The target is the bacterial endoribonuclease YbeY.

Target sequence: MSPSPLTSVLQITNPKTWAPFFVPTTPWLDHLLGTLSRHMSNYPRGQISFLFTSNRVIRRYNAQYRNIDKPTNVLAFPASSPIPSWTFLGDIVLGFEQILSESHDLQIDFAHHLTHMVIHGALHLMGFDHQTEAEMRIMRAHETKTLHQLGLSSPFSTP

Starting minibinder sequence: EKVIDEEELGILMIPGLKNQYRQALSILKKLDKDSEDYKKLKKFLEEIEEIFKKNGINIKDVE

Every structure and binding effect here is computed, not measured.

In the binder's N-terminal loop, Ile4 packs on target Gln11 and Thr13, and Glu6 forms a salt bridge with target Arg56; in its second helix, Asp37 touches target Ile83. How would changing isoleucine 4 to tryptophan, glutamate 6 to phenylalanine and aspartate 37 to isoleucine alter recognition?

Predicted recognition worsens, so the starting design remains the incumbent. No reliable pose emerges, though losing the salt bridge may contribute.

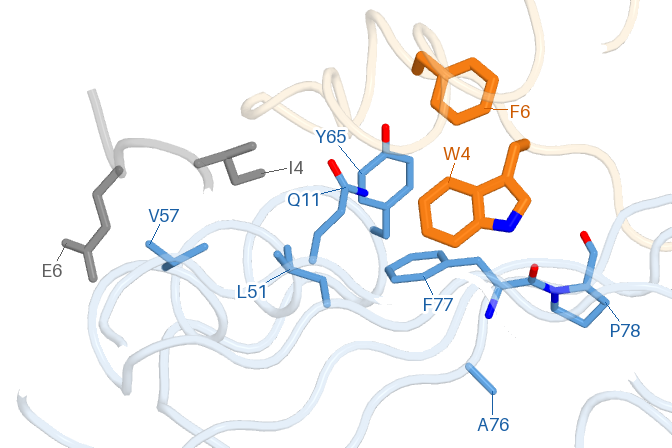
Trp4 and Phe6, overlaid on the earlier pose, appear with target Gln11, Leu51 and Val57 (old side chains gray, new orange, target blue). Each close-up shows one of several predicted models, with close polar atoms joined by dashes; a bond that most other predictions lack is treated as absent in the text.

Binder Ile11, in the loop, has no steady contact, while Asn19, in the first helix, touches target Val9 and hydrogen-bonds to target Gln47. Is isoleucine 11 to phenylalanine with asparagine 19 to isoleucine a gain-of-affinity pair?

Yes, predicted affinity improves, and this design becomes the incumbent. Phe11 packs on target Arg60 and its backbone bonds to target Gln64, while Ile19 meets target Val9 and Phe88. The added nonpolar packing probably outweighs the lost hydrogen bonds.

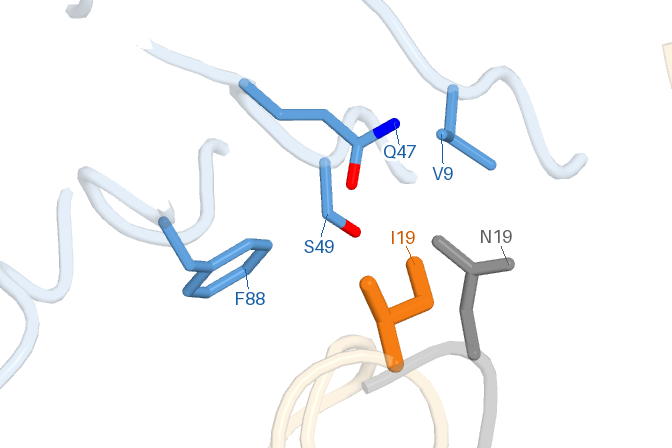
Asparagine 19 to isoleucine is shown with target Val9, Gln47 and Phe88.

Binder Glu1 touches target Leu10 and Thr25, Ile4 packs on target Gln11, and Gly16's backbone bonds to target Asp91. Would glutamate 1 to methionine, isoleucine 4 to valine and glycine 16 to serine be expected to raise or lower binding?

Lower it, most likely. Met1 reaches target Ile12 and Val4 keeps its contacts, but Ser16 trades the backbone bond for a side-chain one. The loop also loses contacts with target Tyr61 and Tyr65, a possible cause.

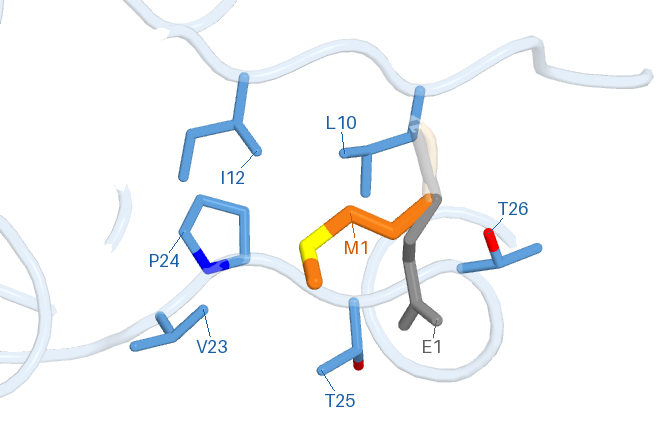
Glutamate 1 to methionine is shown with target Leu10, Ile12 and Thr25.

The backbone of binder Lys2 pairs with target Leu10 and Ile12, while those of Leu12 and Met13 bond to target Tyr65 and Tyr61. How does a design with lysine 2 to isoleucine, leucine 12 to asparagine and methionine 13 to leucine fare against the incumbent?

Far worse, by prediction. Leu13 packs on target Tyr61 and Phe77, but the pose shifts and binder residues 2 and 4 lose their backbone pairing, probably an important anchor.

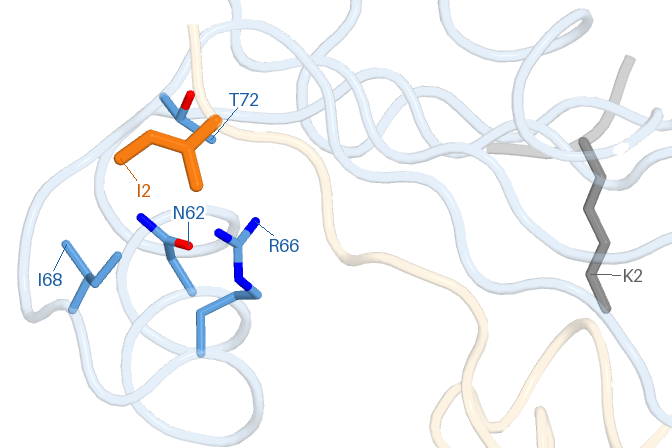
Lysine 2 to isoleucine, with the old binder overlaid on the new pose, appears with target Arg66 and Thr72.

Binder Glu1 still rests on target Leu10 and Thr25, and Gly16 still bonds to target Asp91. Any binding penalty from just glutamate 1 to methionine and glycine 16 to serine?

Yes, a penalty is predicted. Met1 again reaches target Ile12, and Ser16 again bonds through its side chain alone. Binder residues 11 to 13 lose backbone bonds to target Gln64, Tyr65 and Tyr61, suggesting a less well seated loop.

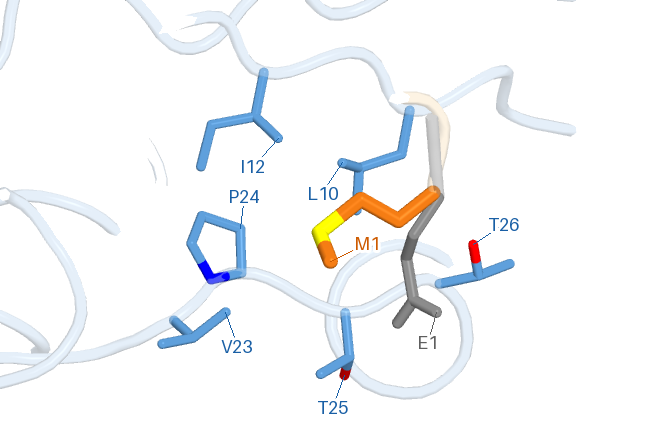
Glutamate 1 to methionine appears beside target Leu10, Ile12 and Val23.

Binder Ile4 lies along target Gln11 and Ile12, Gly10 grazes target Arg60, and Pro15 nestles against target Leu51, Tyr61 and Asp91. Do isoleucine 4 to glutamate, glycine 10 to glutamine and proline 15 to serine make a weaker binder?

Yes, much weaker in the model. The pose shifts, Glu4 and Gln10 find no steady partners, and Ser15 only brushes target Gln11. Polar side chains probably cannot replace the lost nonpolar packing.

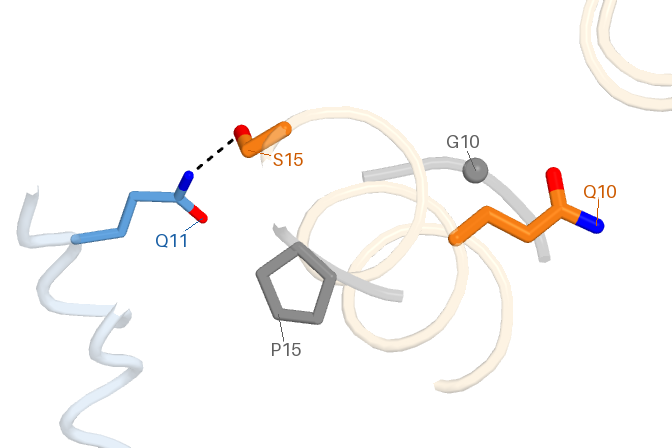
Ser15 and Gln10, with the old binder overlaid on the new pose, appear with target Gln11.

Binder Gly10 sits near target Arg60, helical Ile27 packs on target Ile83 and Trp86, and Asp37 also touches that isoleucine. How would glycine 10 to tryptophan, isoleucine 27 to tyrosine and aspartate 37 to isoleucine alter recognition?

Predicted recognition worsens greatly. Tyr27 adds hydrogen bonds to target Ser85 and Ile37 keeps its contact, but the pose shifts and binder Lys2 comes unpaired. Trp10 barely meets the target; the loop may need glycine's flexibility there.

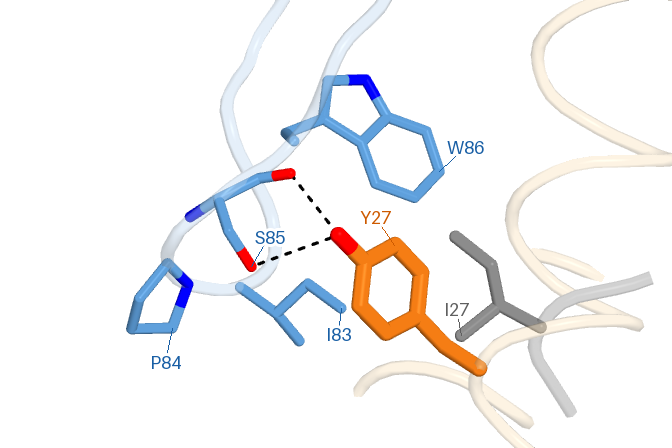
Isoleucine 27 to tyrosine is shown with target Ile83, Ser85 and Trp86.

Binder Ile4 packs on target Gln11, and Gly16 bonds to target Asp91. Is isoleucine 4 to valine with glycine 16 to serine a gain-of-affinity pair?

No, computed affinity falls. Val4 keeps its contacts, but binder Ile14 leaves target Tyr65 and Pro15 leaves target Leu51. Ser16, again without the backbone bond, is the shared suspect, at least in this version of the loop.

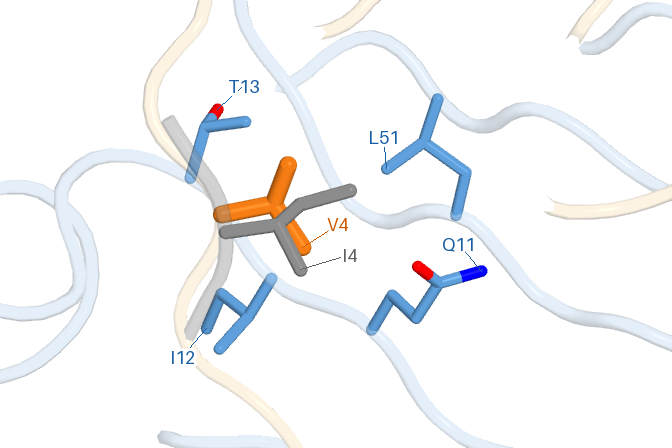
Isoleucine 4 to valine is shown with target Gln11, Ile12 and Thr13.

Binder Met13 bonds to target Tyr61; in the helices, Gln20 packs on target Trp86 and Phe88, and Phe44 on target Pro82 and Trp86. Should methionine 13 to leucine, glutamine 20 to arginine and phenylalanine 44 to leucine raise or lower binding?

Lower it sharply, most likely. The complex cannot be modelled with confidence. Adding a charge and removing an aromatic ring may both suit this nonpolar patch poorly.

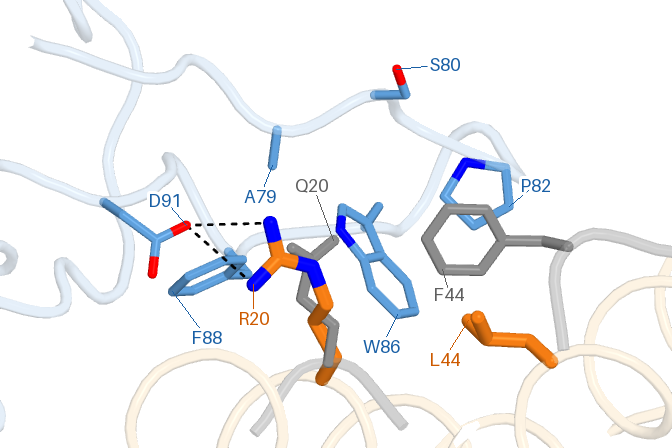
Arg20 and Leu44 are shown with target Pro82, Trp86 and Phe88.

The backbones of binder Leu12 and Gly16 bond to target Tyr65 and Asp91, and Ile14 packs on target Tyr65, Phe77 and Asp91. How does a design with leucine 12 to asparagine, isoleucine 14 to proline and glycine 16 to serine fare?

It is predicted to fare better and becomes the incumbent. Asn12 bonds to target Gln64, Ser16 now holds target Asp91 through both backbone and side chain, and binder Phe11 gains target Val57 and Tyr61. Pro14 makes little contact but may stiffen the loop into a shape that suits serine.

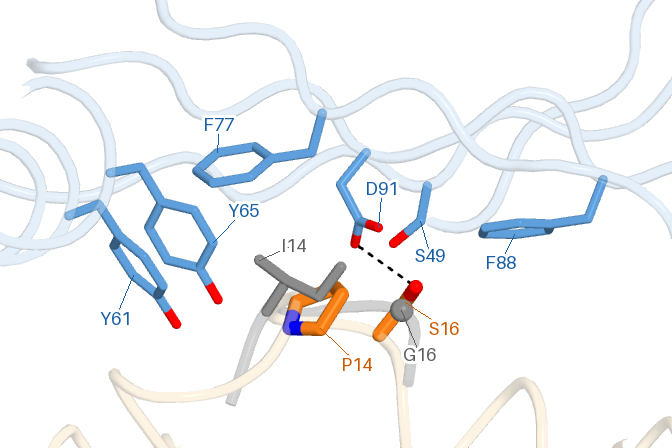
Ser16 and Pro14 are shown with target Tyr61, Tyr65 and Asp91.

Binder Glu1 touches target Leu10, Pro15 sits against target Leu51 and Tyr61, and Ser16 holds target Asp91. Any penalty from glutamate 1 to proline, proline 15 to arginine and serine 16 to leucine?

Yes, a large predicted one, with no dependable pose. Arginine probably overfills the proline's site, and leucine has no hydroxyl to offer the aspartate.

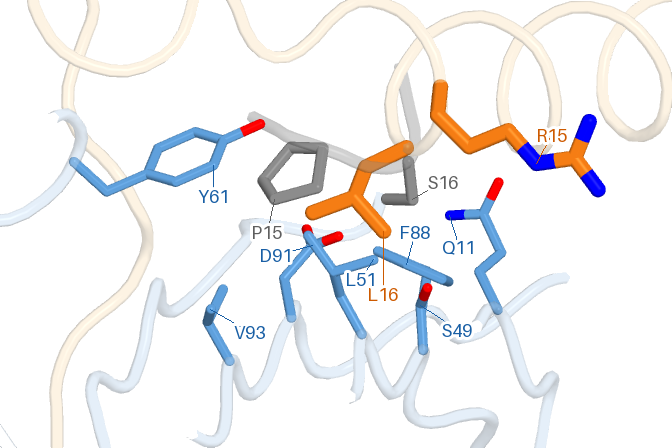
Arg15 and Leu16, overlaid on the earlier pose, appear with target Leu51, Tyr61 and Asp91.

Binder Ile4 packs on target Gln11 and Thr13, Met13's backbone now bonds to target Tyr65, and Gln23, in the first helix, bonds to target Gln47 and Trp86. Do isoleucine 4 to valine, methionine 13 to leucine and glutamine 23 to arginine weaken the binder?

Yes, greatly, according to the prediction. Val4 loses target Thr13, Leu13 loses the backbone bond, and Arg23 still packs on target Trp86 but bonds only to target Gln47. These small losses may not explain so large a drop.

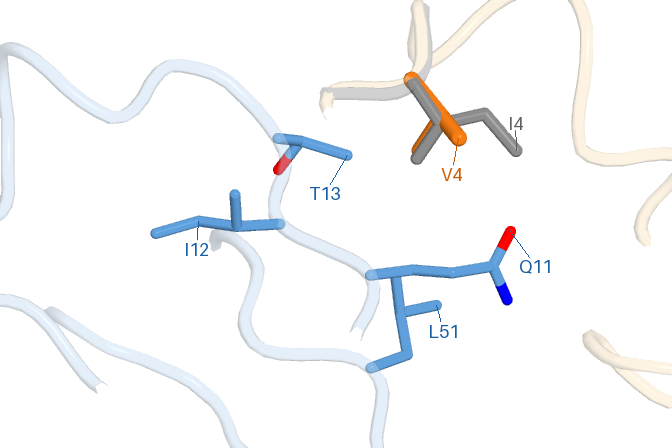
Isoleucine 4 to valine appears beside target Gln11, Thr13 and Leu51.

Binder Lys2 and Ile4 pair with the target's Leu10 to Ile12 strand, and Ile4 also touches target Thr13. How would lysine 2 to isoleucine and isoleucine 4 to valine alter recognition?

Predicted recognition is about unchanged, and the incumbent stays. Val4 gives up the threonine contact, but both residues keep their backbone pairing, which β-branched side chains generally suit.

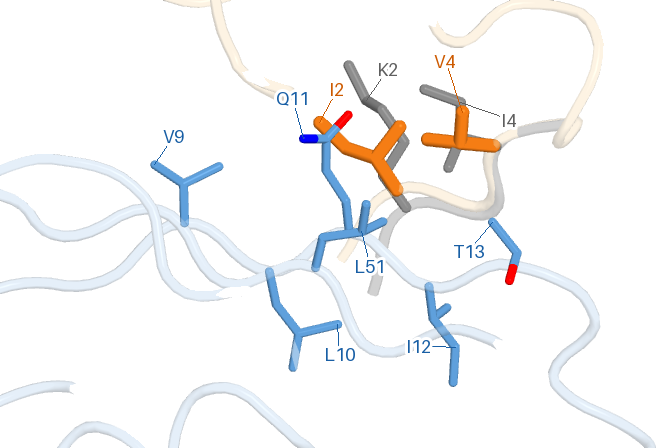
Val4 and Ile2 are shown with target Leu10, Gln11 and Ile12.

Binder Glu6 pairs with target Arg56, Gln23 bonds to target Gln47 and Trp86, and Ala24 packs on that tryptophan. Would glutamate 6 to phenylalanine, glutamine 23 to methionine and alanine 24 to proline gain affinity?

No, predicted affinity drops steeply, and no trustworthy pose results. Two polar partners disappear, and proline probably disrupts the first helix.

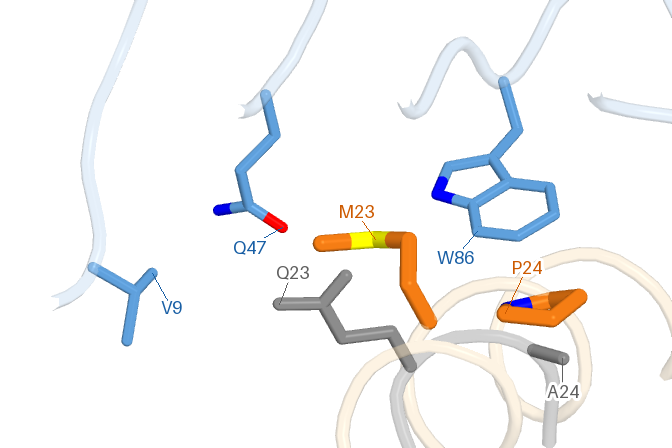
Met23 and Pro24 are shown with target Val9, Gln47 and Trp86.

Binder Glu1 touches target Leu10, Lys2 pairs with the same strand, and Gln20 packs on target Trp86 and Phe88. Should glutamate 1 to methionine, lysine 2 to isoleucine and glutamine 20 to methionine raise or lower binding?

Raise it, most likely, making this the incumbent. Met1 adds packing on target Ile12, Ile2 adds target Gln11, and Met20 rests on target Phe88. Better nonpolar coverage is plausible, though no substitution earns the credit alone.

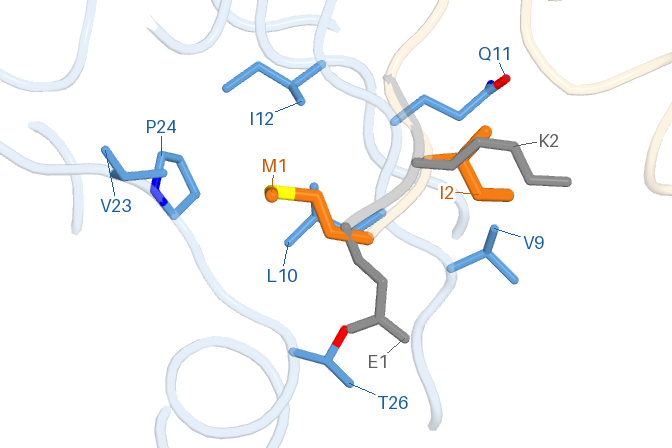
Met1 and Ile2 are shown with target Leu10, Gln11 and Ile12.

Binder Ile4 touches target Gln11 and Thr13, Met13 bonds to target Tyr65, and C-terminal Glu63 has no steady contact. How does a design with isoleucine 4 to valine, methionine 13 to leucine and glutamate 63 to lysine fare?

Worse, in the model. Val4 loses target Thr13, Leu13 keeps the backbone bond, and Lys63 stays unengaged. The contacts explain little, but every design with Leu13 so far has lost ground.

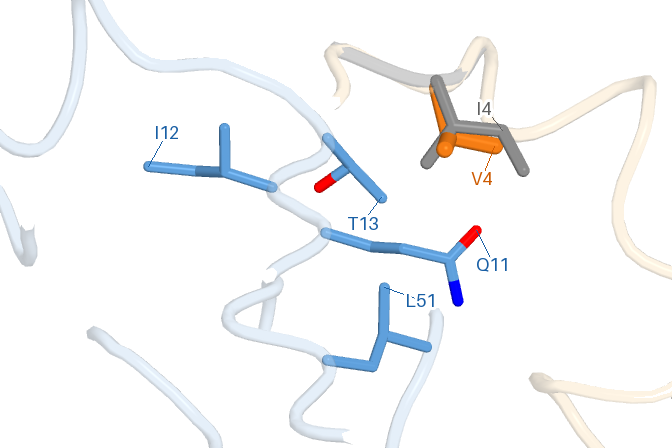
Isoleucine 4 to valine is drawn with target Gln11, Ile12 and Thr13.

Binder Ile4 packs on target Gln11 and Thr13, while Tyr38, in the second helix, and Glu63 lack steady contacts. Any penalty from isoleucine 4 to valine, tyrosine 38 to tryptophan and glutamate 63 to lysine?

None is predicted, and no bonus either. Val4 keeps only its backbone pairing, and Trp38 and Lys63 remain unengaged. Since valine and lysine are tolerated here, Leu13 probably caused the previous loss.

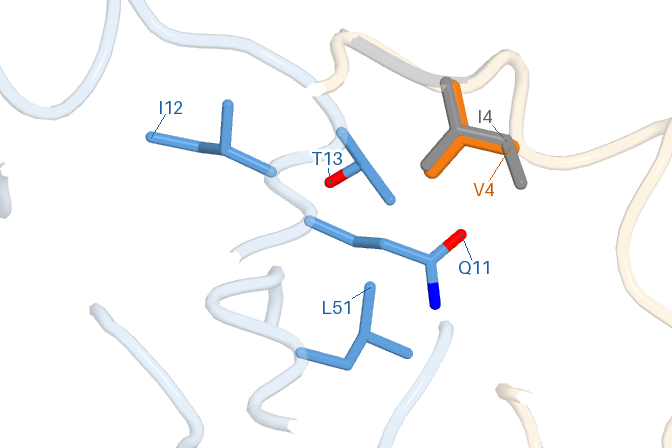
Isoleucine 4 to valine appears with target Gln11, Thr13 and Leu51.

The best design is therefore the incumbent, carrying Met1, Ile2, Phe11, Asn12, Pro14, Ser16, Ile19 and Met20. It is predicted to bind far better than the start, with a confidently modelled interface.

Final sequence: MIVIDEEELGFNMPPSLKIMYRQALSILKKLDKDSEDYKKLKKFLEEIEEIFKKNGINIKDVE

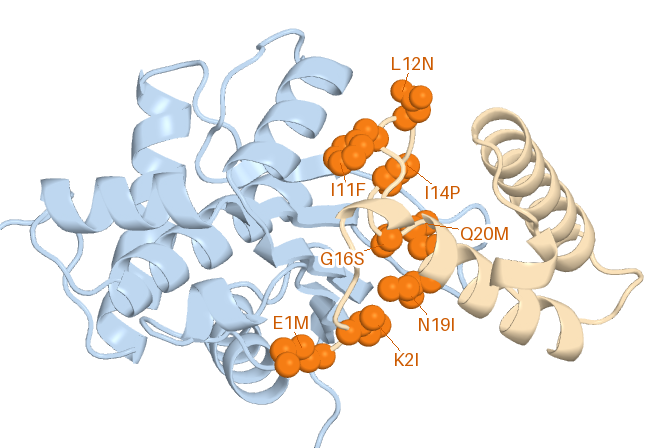
The final complex shows the target in pale blue, the binder in pale orange and the substituted side chains as orange spheres.

The predictions favor a binder whose residues 2 and 4 pair backbone to backbone with target Leu10 and Ile12, with nonpolar side chains at 1, 2 and 4. In the loop, they favor an acid at 6 for target Arg56, an aromatic at 11 against target Val57, Arg60 and Tyr61, and proline at 15 against target Leu51 and Tyr61. Serine at 16 engages target Asp91, but appears in an improved design only alongside binder Asn12 and Pro14.

In the helices, they favor nonpolar residues at 19 and 20 for target Val9 and Phe88, and glutamine at 23 for target Gln47. Binder Ala24, Ile27, Leu41 and Phe44 cover target Trp86.

They argue against leucine at 13, replacing Gly10 or Pro15, bulky aromatics at 4 or 6, arginine at 20 or 23, and proline within the first helix. All these substitutions came in groups, so their individual effects remain inferences.